# Side-chain recognition between a nanobody and a bacterial surface antigen domain protein

The target is a bacterial surface antigen domain-containing protein, and the sequence used here may be just one domain of it. Its binding site is assembled from helices, strands and a short stretch of loop, and offers a mixture of aromatic, aliphatic and charged side chains.

Target sequence: MQFQFLRPTTALCILLGGICQPAQALELRWLQYSPVRYFTDKDWDMMKETARQLLNSGKDGDSATWENPESGNQGSLRALSTIEKGGTTCREAEITNQAKKRSGTSRFIFCRQADGTWKISR

Starting nanobody sequence: EVQLVESGGGLVQAGGSLRLSCAASGFAFRFHKMGWYRQAPGKQRVVVASISFMGSTNYPDSVKGRFTISRDNAKNTVYLQMNSLKPEDTAVYYCAKEGLYISDIDHWGQGTQVTVSS

The predicted pose of the binder on its target:
Amino acid sequence: MQFQFLRPTTALCILLGGICQPAQALELRWLQYSPVRYFTDKDWDMMKETARQLLNSGKDGDSATWENPESGNQGSLRALSTIEKGGTTCREAEITNQAKKRSGTSRFIFCRQADGTWKISR
Amino acid sequence: EVQLVESGGGLVQAGGSLRLSCAASGFAFRFHKMGWYRQAPGKQRVVVASISFMGSTNYPDSVKGRFTISRDNAKNTVYLQMNSLKPEDTAVYYCAKEGLYISDIDHWGQGTQVTVSS
């Protein structure tokens, strides 16, 4: 019996409520129910830059905030933990956003890439 | 898995036009800032166009008025219309995806060669 393994290029199955969903579909669902669906371009830019600065320079336990007076939207980020695995630095951060009387908090793991950038791992 | 696949590069005479396409998959395309970068031989990769999730665009002075970035969220595709091409536009052109919660580029396409002959 011969097994051939094809590396799926688009299929990262993530279980949600017992249903296997593509990573793209899960990301869309999460974003549609998040306060970030109401962000302006400037809100996104402020949040992203705040995250990059915290991940690059913050210590575990540090927090950073941003506020956009034009939109009234705001957020906070808190660095929770840092681990090394396989020569890669990964940091967990808690991100709380507020827009249009909605608030949401999520935790993400960001892993540092060889070029010094950060990517969401989980 | 995130994939960015560029197409539309090639050889063109100075003054000509090319349209590049970048087919994206594996992420929530409509929420991400996208960009086009280029790298000439022996030089650093530099931005030539960016487009926000709301459709706002930015260009460096070297290409402003000649290059136009656009996006089609229904097709998960980013375009670069390049007009009035010059020999100094010769480079490998890369599609780039900015991270959702960071400002850094977190994925690159493999690139498409654009060669502008004089």

Residues are numbered sequentially along each chain, without an antibody numbering scheme. At the start, the binder's CDR1 loop lies against target Glu27, Leu28 and Leu31, while CDR2 meets Thr40, Asp41 and Trp44. CDR3 spans helical target residues such as Trp30 and Lys48 and strand residues such as Phe110 and Lys119.

All structures and binding effects here are model predictions, and experiments might show otherwise.

## M54R

With the starting design as the baseline, M54R raises predicted affinity for the target. In CDR2, Met54 rests against target Asp41 and hydrogen-bonds to it through the main chain. Arginine stays against Asp41 and reaches the backbone of target Arg37 and Phe39 with hydrogen bonds. Its guanidinium group supplies donors that the methionine side chain lacks, which probably explains the gain. This variant becomes the running best.

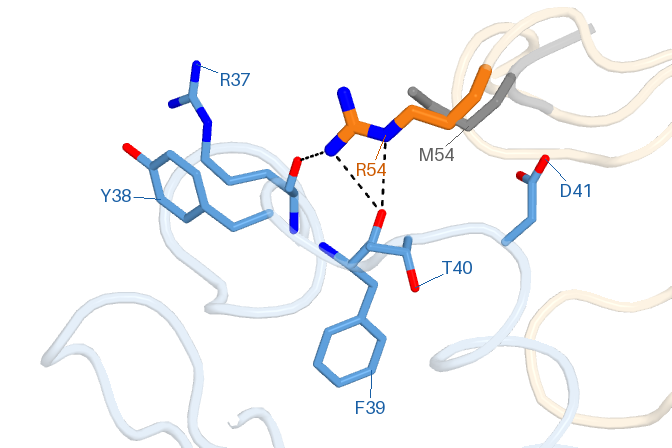
The M54R swap, with the old side chain gray, the new one orange and target residues, including Arg37, Phe39 and Asp41, blue. The close-ups each come from a single predicted structure, whose polar contacts are dashed; only those that persist from model to model count as bonds in the text.

## Y101L

The predicted affinity conferred by Y101L exceeds that of the running best. Tyr101 of CDR3 occupies a hydrophobic pocket lined by target Trp30, Met47, Ile95, Phe108 and Phe110. Leucine keeps the aromatic partners and exchanges Met47 and Ile95 for Ile120. Next door, binder Leu100 gains contact with target Glu27 and Trp30, although CDR1 loses its links to Gln24 and Glu27. A smaller side chain with no hydroxyl to bury may seat the loop more comfortably. Y101L is carried forward with M54R.

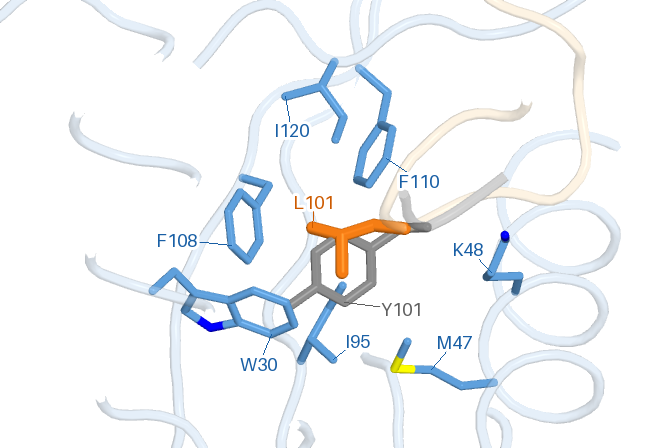
Y101L among target Trp30, Met47, Ile95, Phe108, Phe110 and Ile120.

## G99D

With G99D in place, the target is predicted to be engaged less well than by the running best. The main-chain hydrogen bond from this CDR3 position to target Lys48 survives, and aspartate also touches target Ile120 and bonds to its backbone. However, binder Asp106 loses its backbone hydrogen bond to target Lys119. That loss, or the cost of partly burying a carboxylate, may outweigh the additions. Glycine stays.

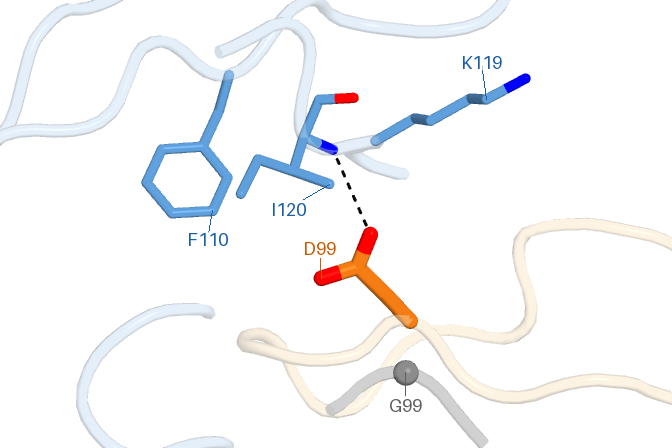
G99D beside target Phe110, Lys119 and Ile120.

## E98Q

In comparison to the running best, the binder carrying E98Q shows a large loss of predicted affinity. Glu98 in CDR3 lies against target Lys48 and forms a salt bridge with it, whereas the glutamine variant cannot be placed reliably on the target. Because glutamine preserves the size and removes the charge, the ion pair is the likely reason glutamate matters. Glu98 is retained.

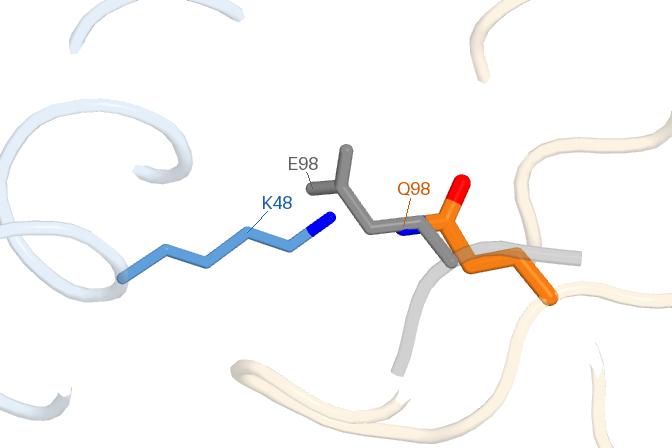
E98Q next to target Lys48.

## D106W

The computed affinity of the D106W variant, set against the running best, comes out far behind. Asp106 of CDR3 leans on target Lys119 and makes a main-chain hydrogen bond to it. With tryptophan, no dependable binding geometry emerges. A bulky neutral ring could both disturb that bond and forfeit attraction to the lysine, and the swap is dropped.

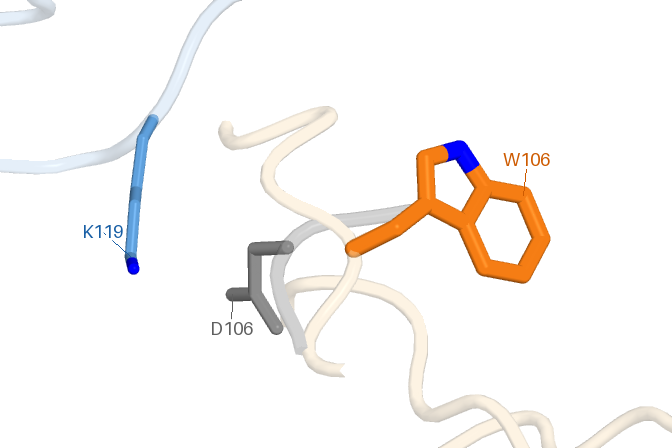
D106W near target Lys119, with the variant laid onto the earlier design's pose.

## L100D

Relative to the running best, L100D sharply lowers predicted affinity. Leu100 in CDR3 nestles among target Glu27, Trp30, Leu31 and Trp44, and the aspartate variant has no well-defined bound arrangement. A carboxylate would presumably give up water for a largely nonpolar patch while facing the like charge of Glu27. Leucine remains.

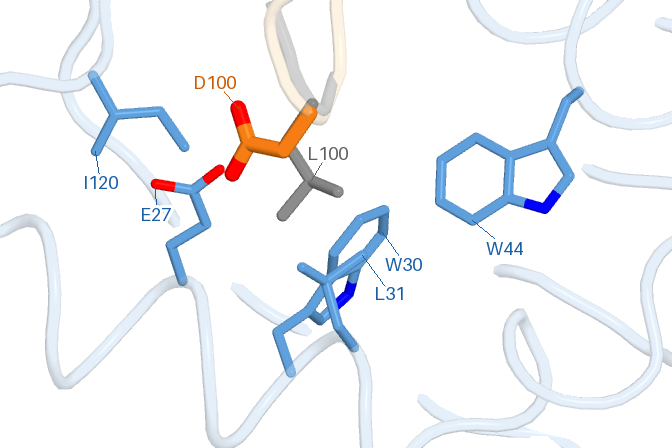
L100D with target Glu27, Trp30, Leu31 and Trp44.

## L100H

The modelled affinity conferred by L100H trails that of the running best by a wide margin. The complex is too uncertain to show what replaces leucine's contacts. Histidine can stack on aromatic rings, but its flat, polar imidazole seems a poor substitute for an aliphatic group beside target Trp30 and Trp44. The swap is set aside.

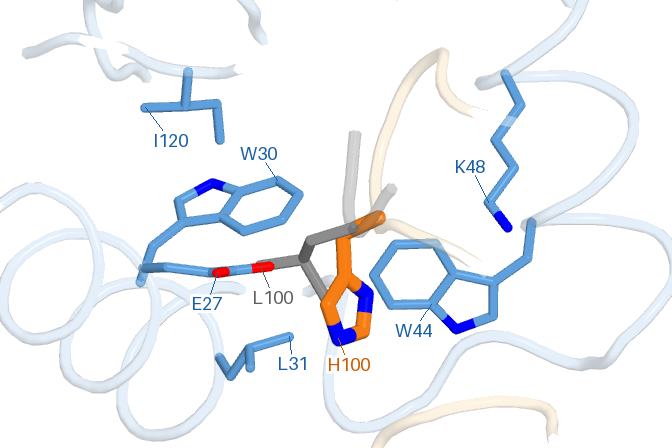
L100H surrounded by target Glu27, Trp30, Leu31, Trp44 and Lys48.

## L100R

With L100R in place, predicted engagement of the target is far worse than for the running best. Arginine could in principle pair with target Glu27 or lie across one of the tryptophans that leucine touches, yet no trustworthy complex results. Its length and charge are probably hard to accommodate in this patch, so Leu100 is kept.

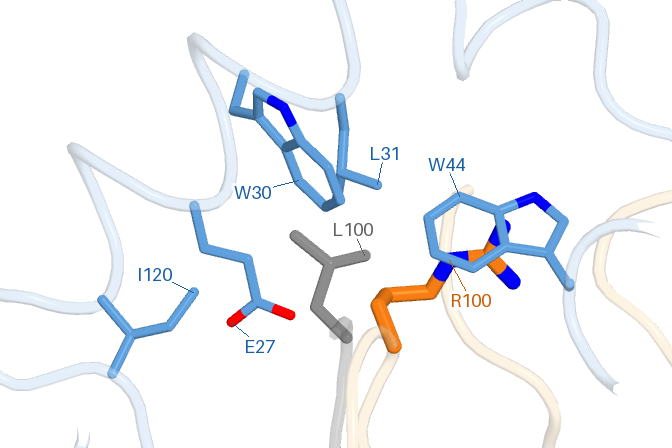
L100R alongside target Glu27, Trp30, Leu31 and Trp44.

## L101W

Compared with the running best, the binder carrying L101W shows a large loss of computed affinity. Tryptophan retains leucine's partners, target Trp30, Phe108, Phe110 and Ile120, and adds Met47, Ala51 and Ile95. The binder shifts, however. Its Phe31 gains contact with target Leu28 and its Arg54 bonds to the Arg37 backbone, but in CDR3, Leu100 leaves target Trp30, Ile102 leaves Phe110, and Ser103 loses a hydrogen bond to Glu49. The indole appears to fit only at its neighbors' expense, and leucine stays.

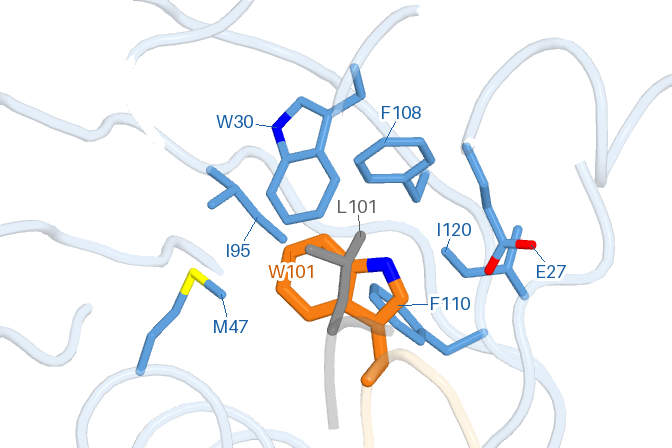
L101W amid target Trp30, Met47, Ile95, Phe108, Phe110 and Ile120.

## K33W

The predicted affinity of the K33W variant comes out behind that of the running best. Lys33 of CDR1 only grazes target Asp45 and Lys48. Tryptophan presses against target Asp41 and Asp45, and binder Ser56 gains a hydrogen bond to Asp41. Despite the closer contact, this acidic surface may prefer a nearby positive charge to a ring that screens it from water. The swap is not kept.

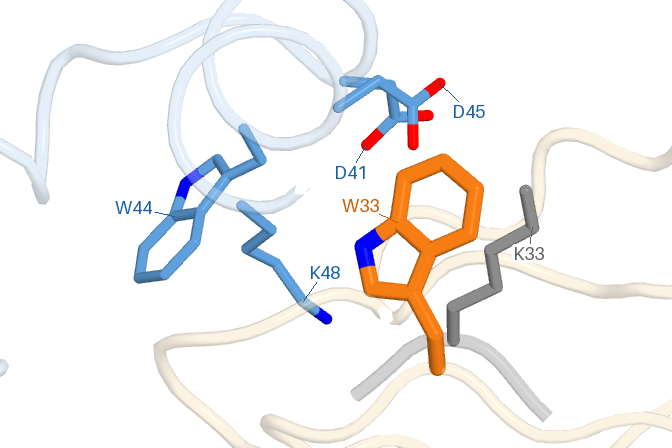
K33W facing target Asp41, Trp44, Asp45 and Lys48.

## L101F

Taking the running best as the baseline, L101F greatly lowers predicted affinity. Phenylalanine touches the same pocket residues as leucine, plus target Met47 and Ile95. Elsewhere, binder Arg54 no longer rests on target Asp41, and binder Asp104 loses a hydrogen bond to the target Trp118 backbone. Since phenylalanine has no hydroxyl, ring bulk or shape is a better common explanation than polarity for why all the aromatic residues tried here trail leucine. The running best is unchanged.

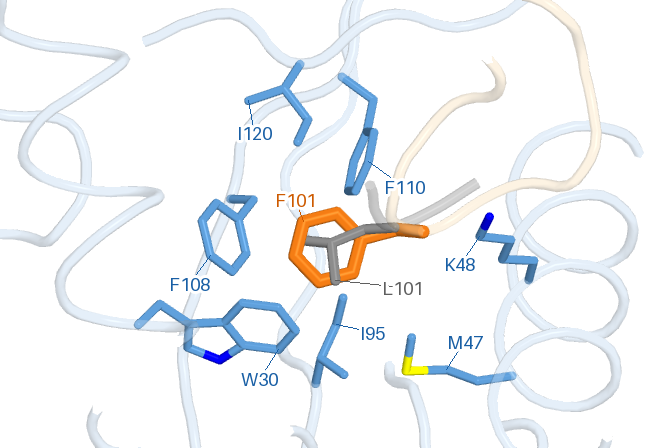
L101F with target Trp30, Met47, Ile95, Phe108, Phe110 and Ile120.

## S103Y

The affinity expected from S103Y falls far short of the running best. Ser103 in CDR3 sits against target Lys48 and hydrogen-bonds to Glu49. Tyrosine extends along target Asp45, Lys48 and Glu49, bonding instead to the side chain and backbone of Asp45, and binder Arg54 picks up a bond to the target Arg37 backbone. Meanwhile, binder Ile102 and Asp104 lose touch with target Arg52, and Asp104 loses its bond to the target Trp118 backbone. The ring may lever this stretch of loop out of place. Serine is retained.

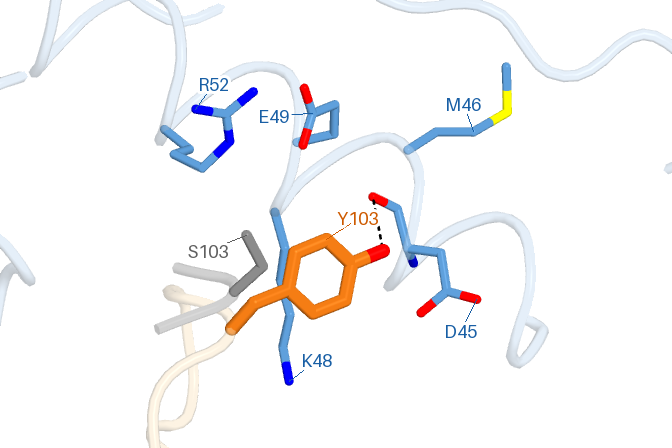
S103Y beside target Asp45, Lys48, Glu49 and Arg52.

## L100V

With L100V in place, the target is predicted to be engaged much less well than by the running best, and the binder's placement becomes uncertain. Valine is nonpolar but shorter than leucine and branched nearer the backbone, so it may fail to span target Trp30, Leu31 and Trp44. Hydrophobicity alone appears insufficient here, and the swap is discarded.

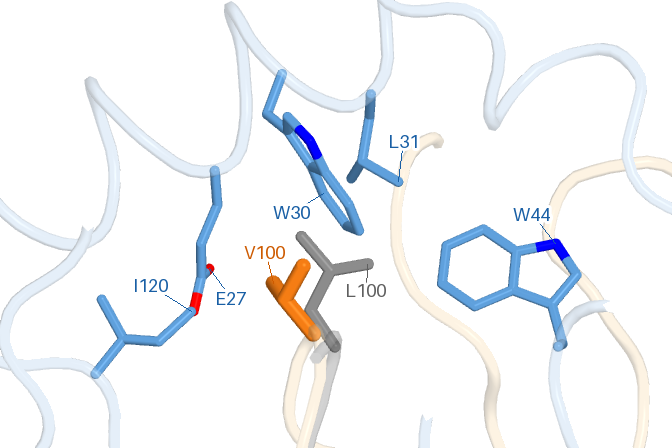
L100V near target Glu27, Trp30, Leu31 and Trp44.

## F53Q

In comparison to the running best, the binder carrying F53Q shows a gain in predicted affinity. Phenylalanine and glutamine at this CDR2 position both lie against target Trp44, so the contacts do not explain the difference. Possibly an amide is better solvated here while still covering the indole. F53Q joins M54R and Y101L in the running best.

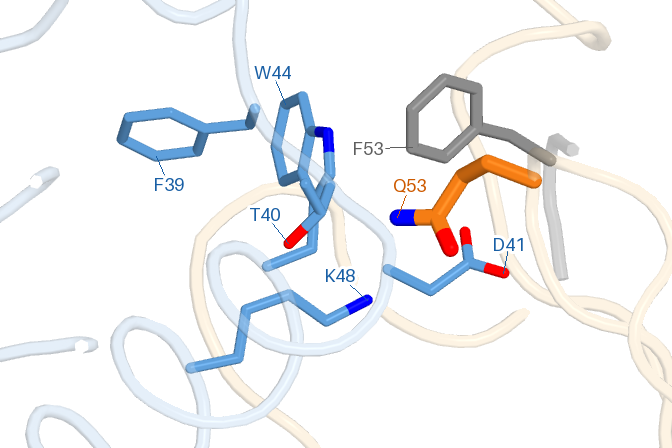
F53Q with target Phe39, Thr40, Asp41, Trp44 and Lys48.

## L100P

Set against the running best, the modelled affinity of the L100P variant comes out far behind. Proline touches target Glu27 and Ile120 but gives up Trp30, Leu31 and Trp44. Binder Leu101 gains contact with target Met47 and binder Asp104 forms a salt bridge with target Arg52, while the main-chain bond between binder Ser103 and target Lys48 disappears. Proline's short reach and constrained backbone probably both contribute. The swap is not adopted.

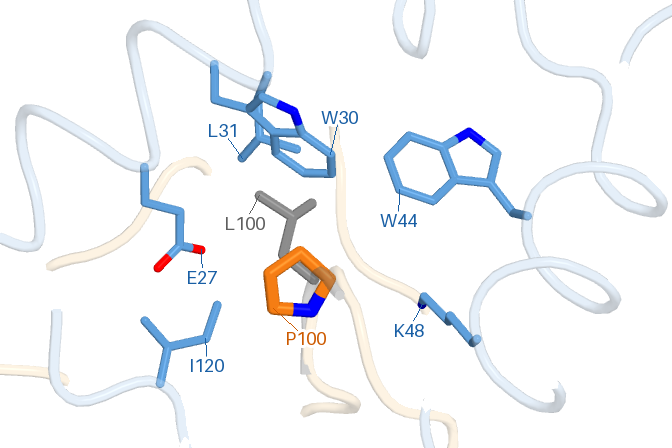
L100P among target Glu27, Trp30, Leu31, Trp44 and Ile120.

## L101E

Against the running best, L101E steeply lowers predicted affinity. Leu101 at this stage contacts target Trp30, Ile95, Phe108, Phe110 and Ile120, whereas the glutamate variant finds no convincing position on the target. That lining offers no countercharge, so burying a carboxylate is likely to be costly. Leucine is kept.

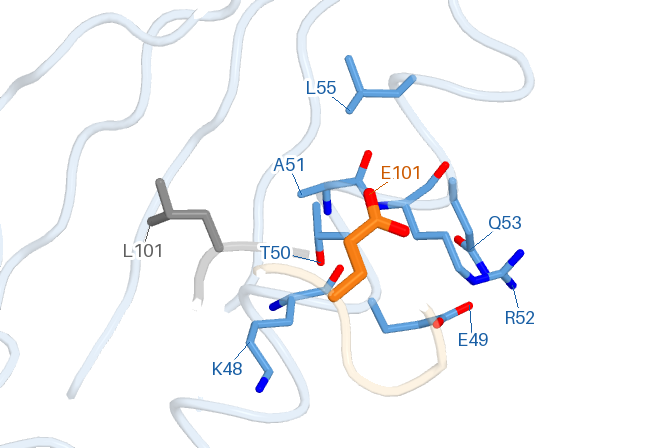
L101E laid onto the earlier design's pose, with target Lys48, Glu49, Ala51, Arg52 and Leu55.

## S56D

The computed affinity conferred by S56D trails that of the running best. Ser56 of CDR2 just brushes target Asp41, and aspartate puts a second negative charge close to it. Binder Ala28 regains a backbone hydrogen bond to target Glu27, but binder Leu100 loses contact with target Leu31. Repulsion between the carboxylates is the simplest interpretation, and serine stays.

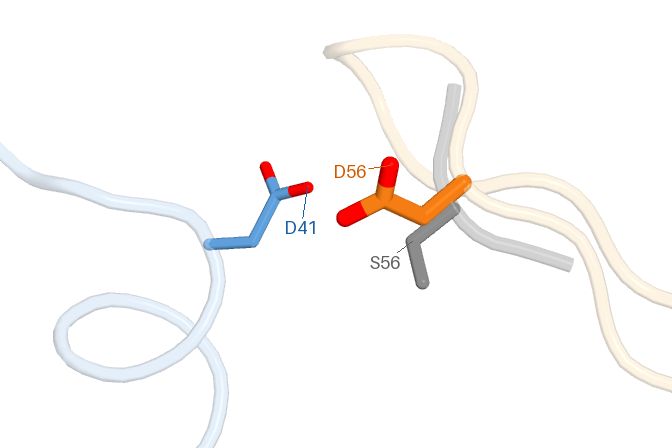
S56D next to target Asp41.

## M54R/Y101L/F53Q

The best design of the series carries M54R/Y101L/F53Q. Its predicted binding is far better than that of the starting nanobody, and its interface is modelled with moderate confidence.

Final sequence: EVQLVESGGGLVQAGGSLRLSCAASGFAFRFHKMGWYRQAPGKQRVVVASISQRGSTNYPDSVKGRFTISRDNAKNTVYLQMNSLKPEDTAVYYCAKEGLLISDIDHWGQGTQVTVSS

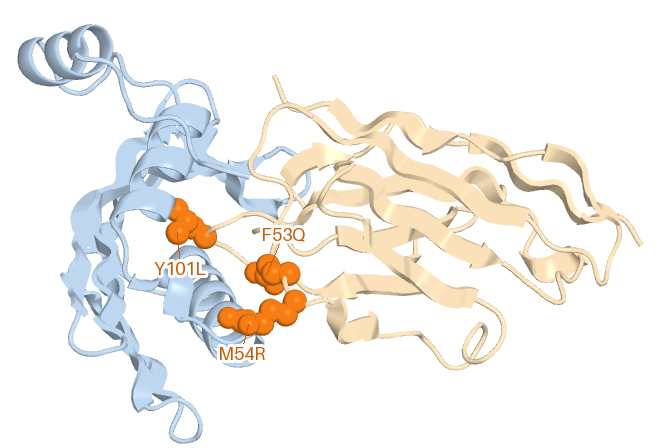
The whole final complex, with the target pale blue, the binder pale orange and the side chains changed by M54R/Y101L/F53Q as orange spheres.

## What this target wants from a binder

The predictions favor an interface built around two leucines in CDR3. Binder Leu100 covers target Trp30, Leu31 and Trp44, where charged residues, histidine, valine and proline all fare much worse. Binder Leu101 enters the pocket bounded by target Trp30, Phe108, Phe110 and Ile120. There, a medium-sized aliphatic group is preferred to a carboxylate or an aromatic ring, even when the ring touches more of the lining.

Around this core, the predictions favor keeping binder Glu98 paired with target Lys48 and binder Asp106 beside target Lys119, with small residues at binder positions 99 and 103. In CDR2, they favor glutamine at 53 against target Trp44 and arginine at 54 donating to the target backbone at Phe39. Near target Asp41 and Asp45, they argue against adding an acid at binder position 56 or trading binder Lys33 for tryptophan. Every swap that introduces a large aromatic side chain lowers predicted affinity, so any new contact is best weighed against the charge pairing and neighboring contacts it may displace.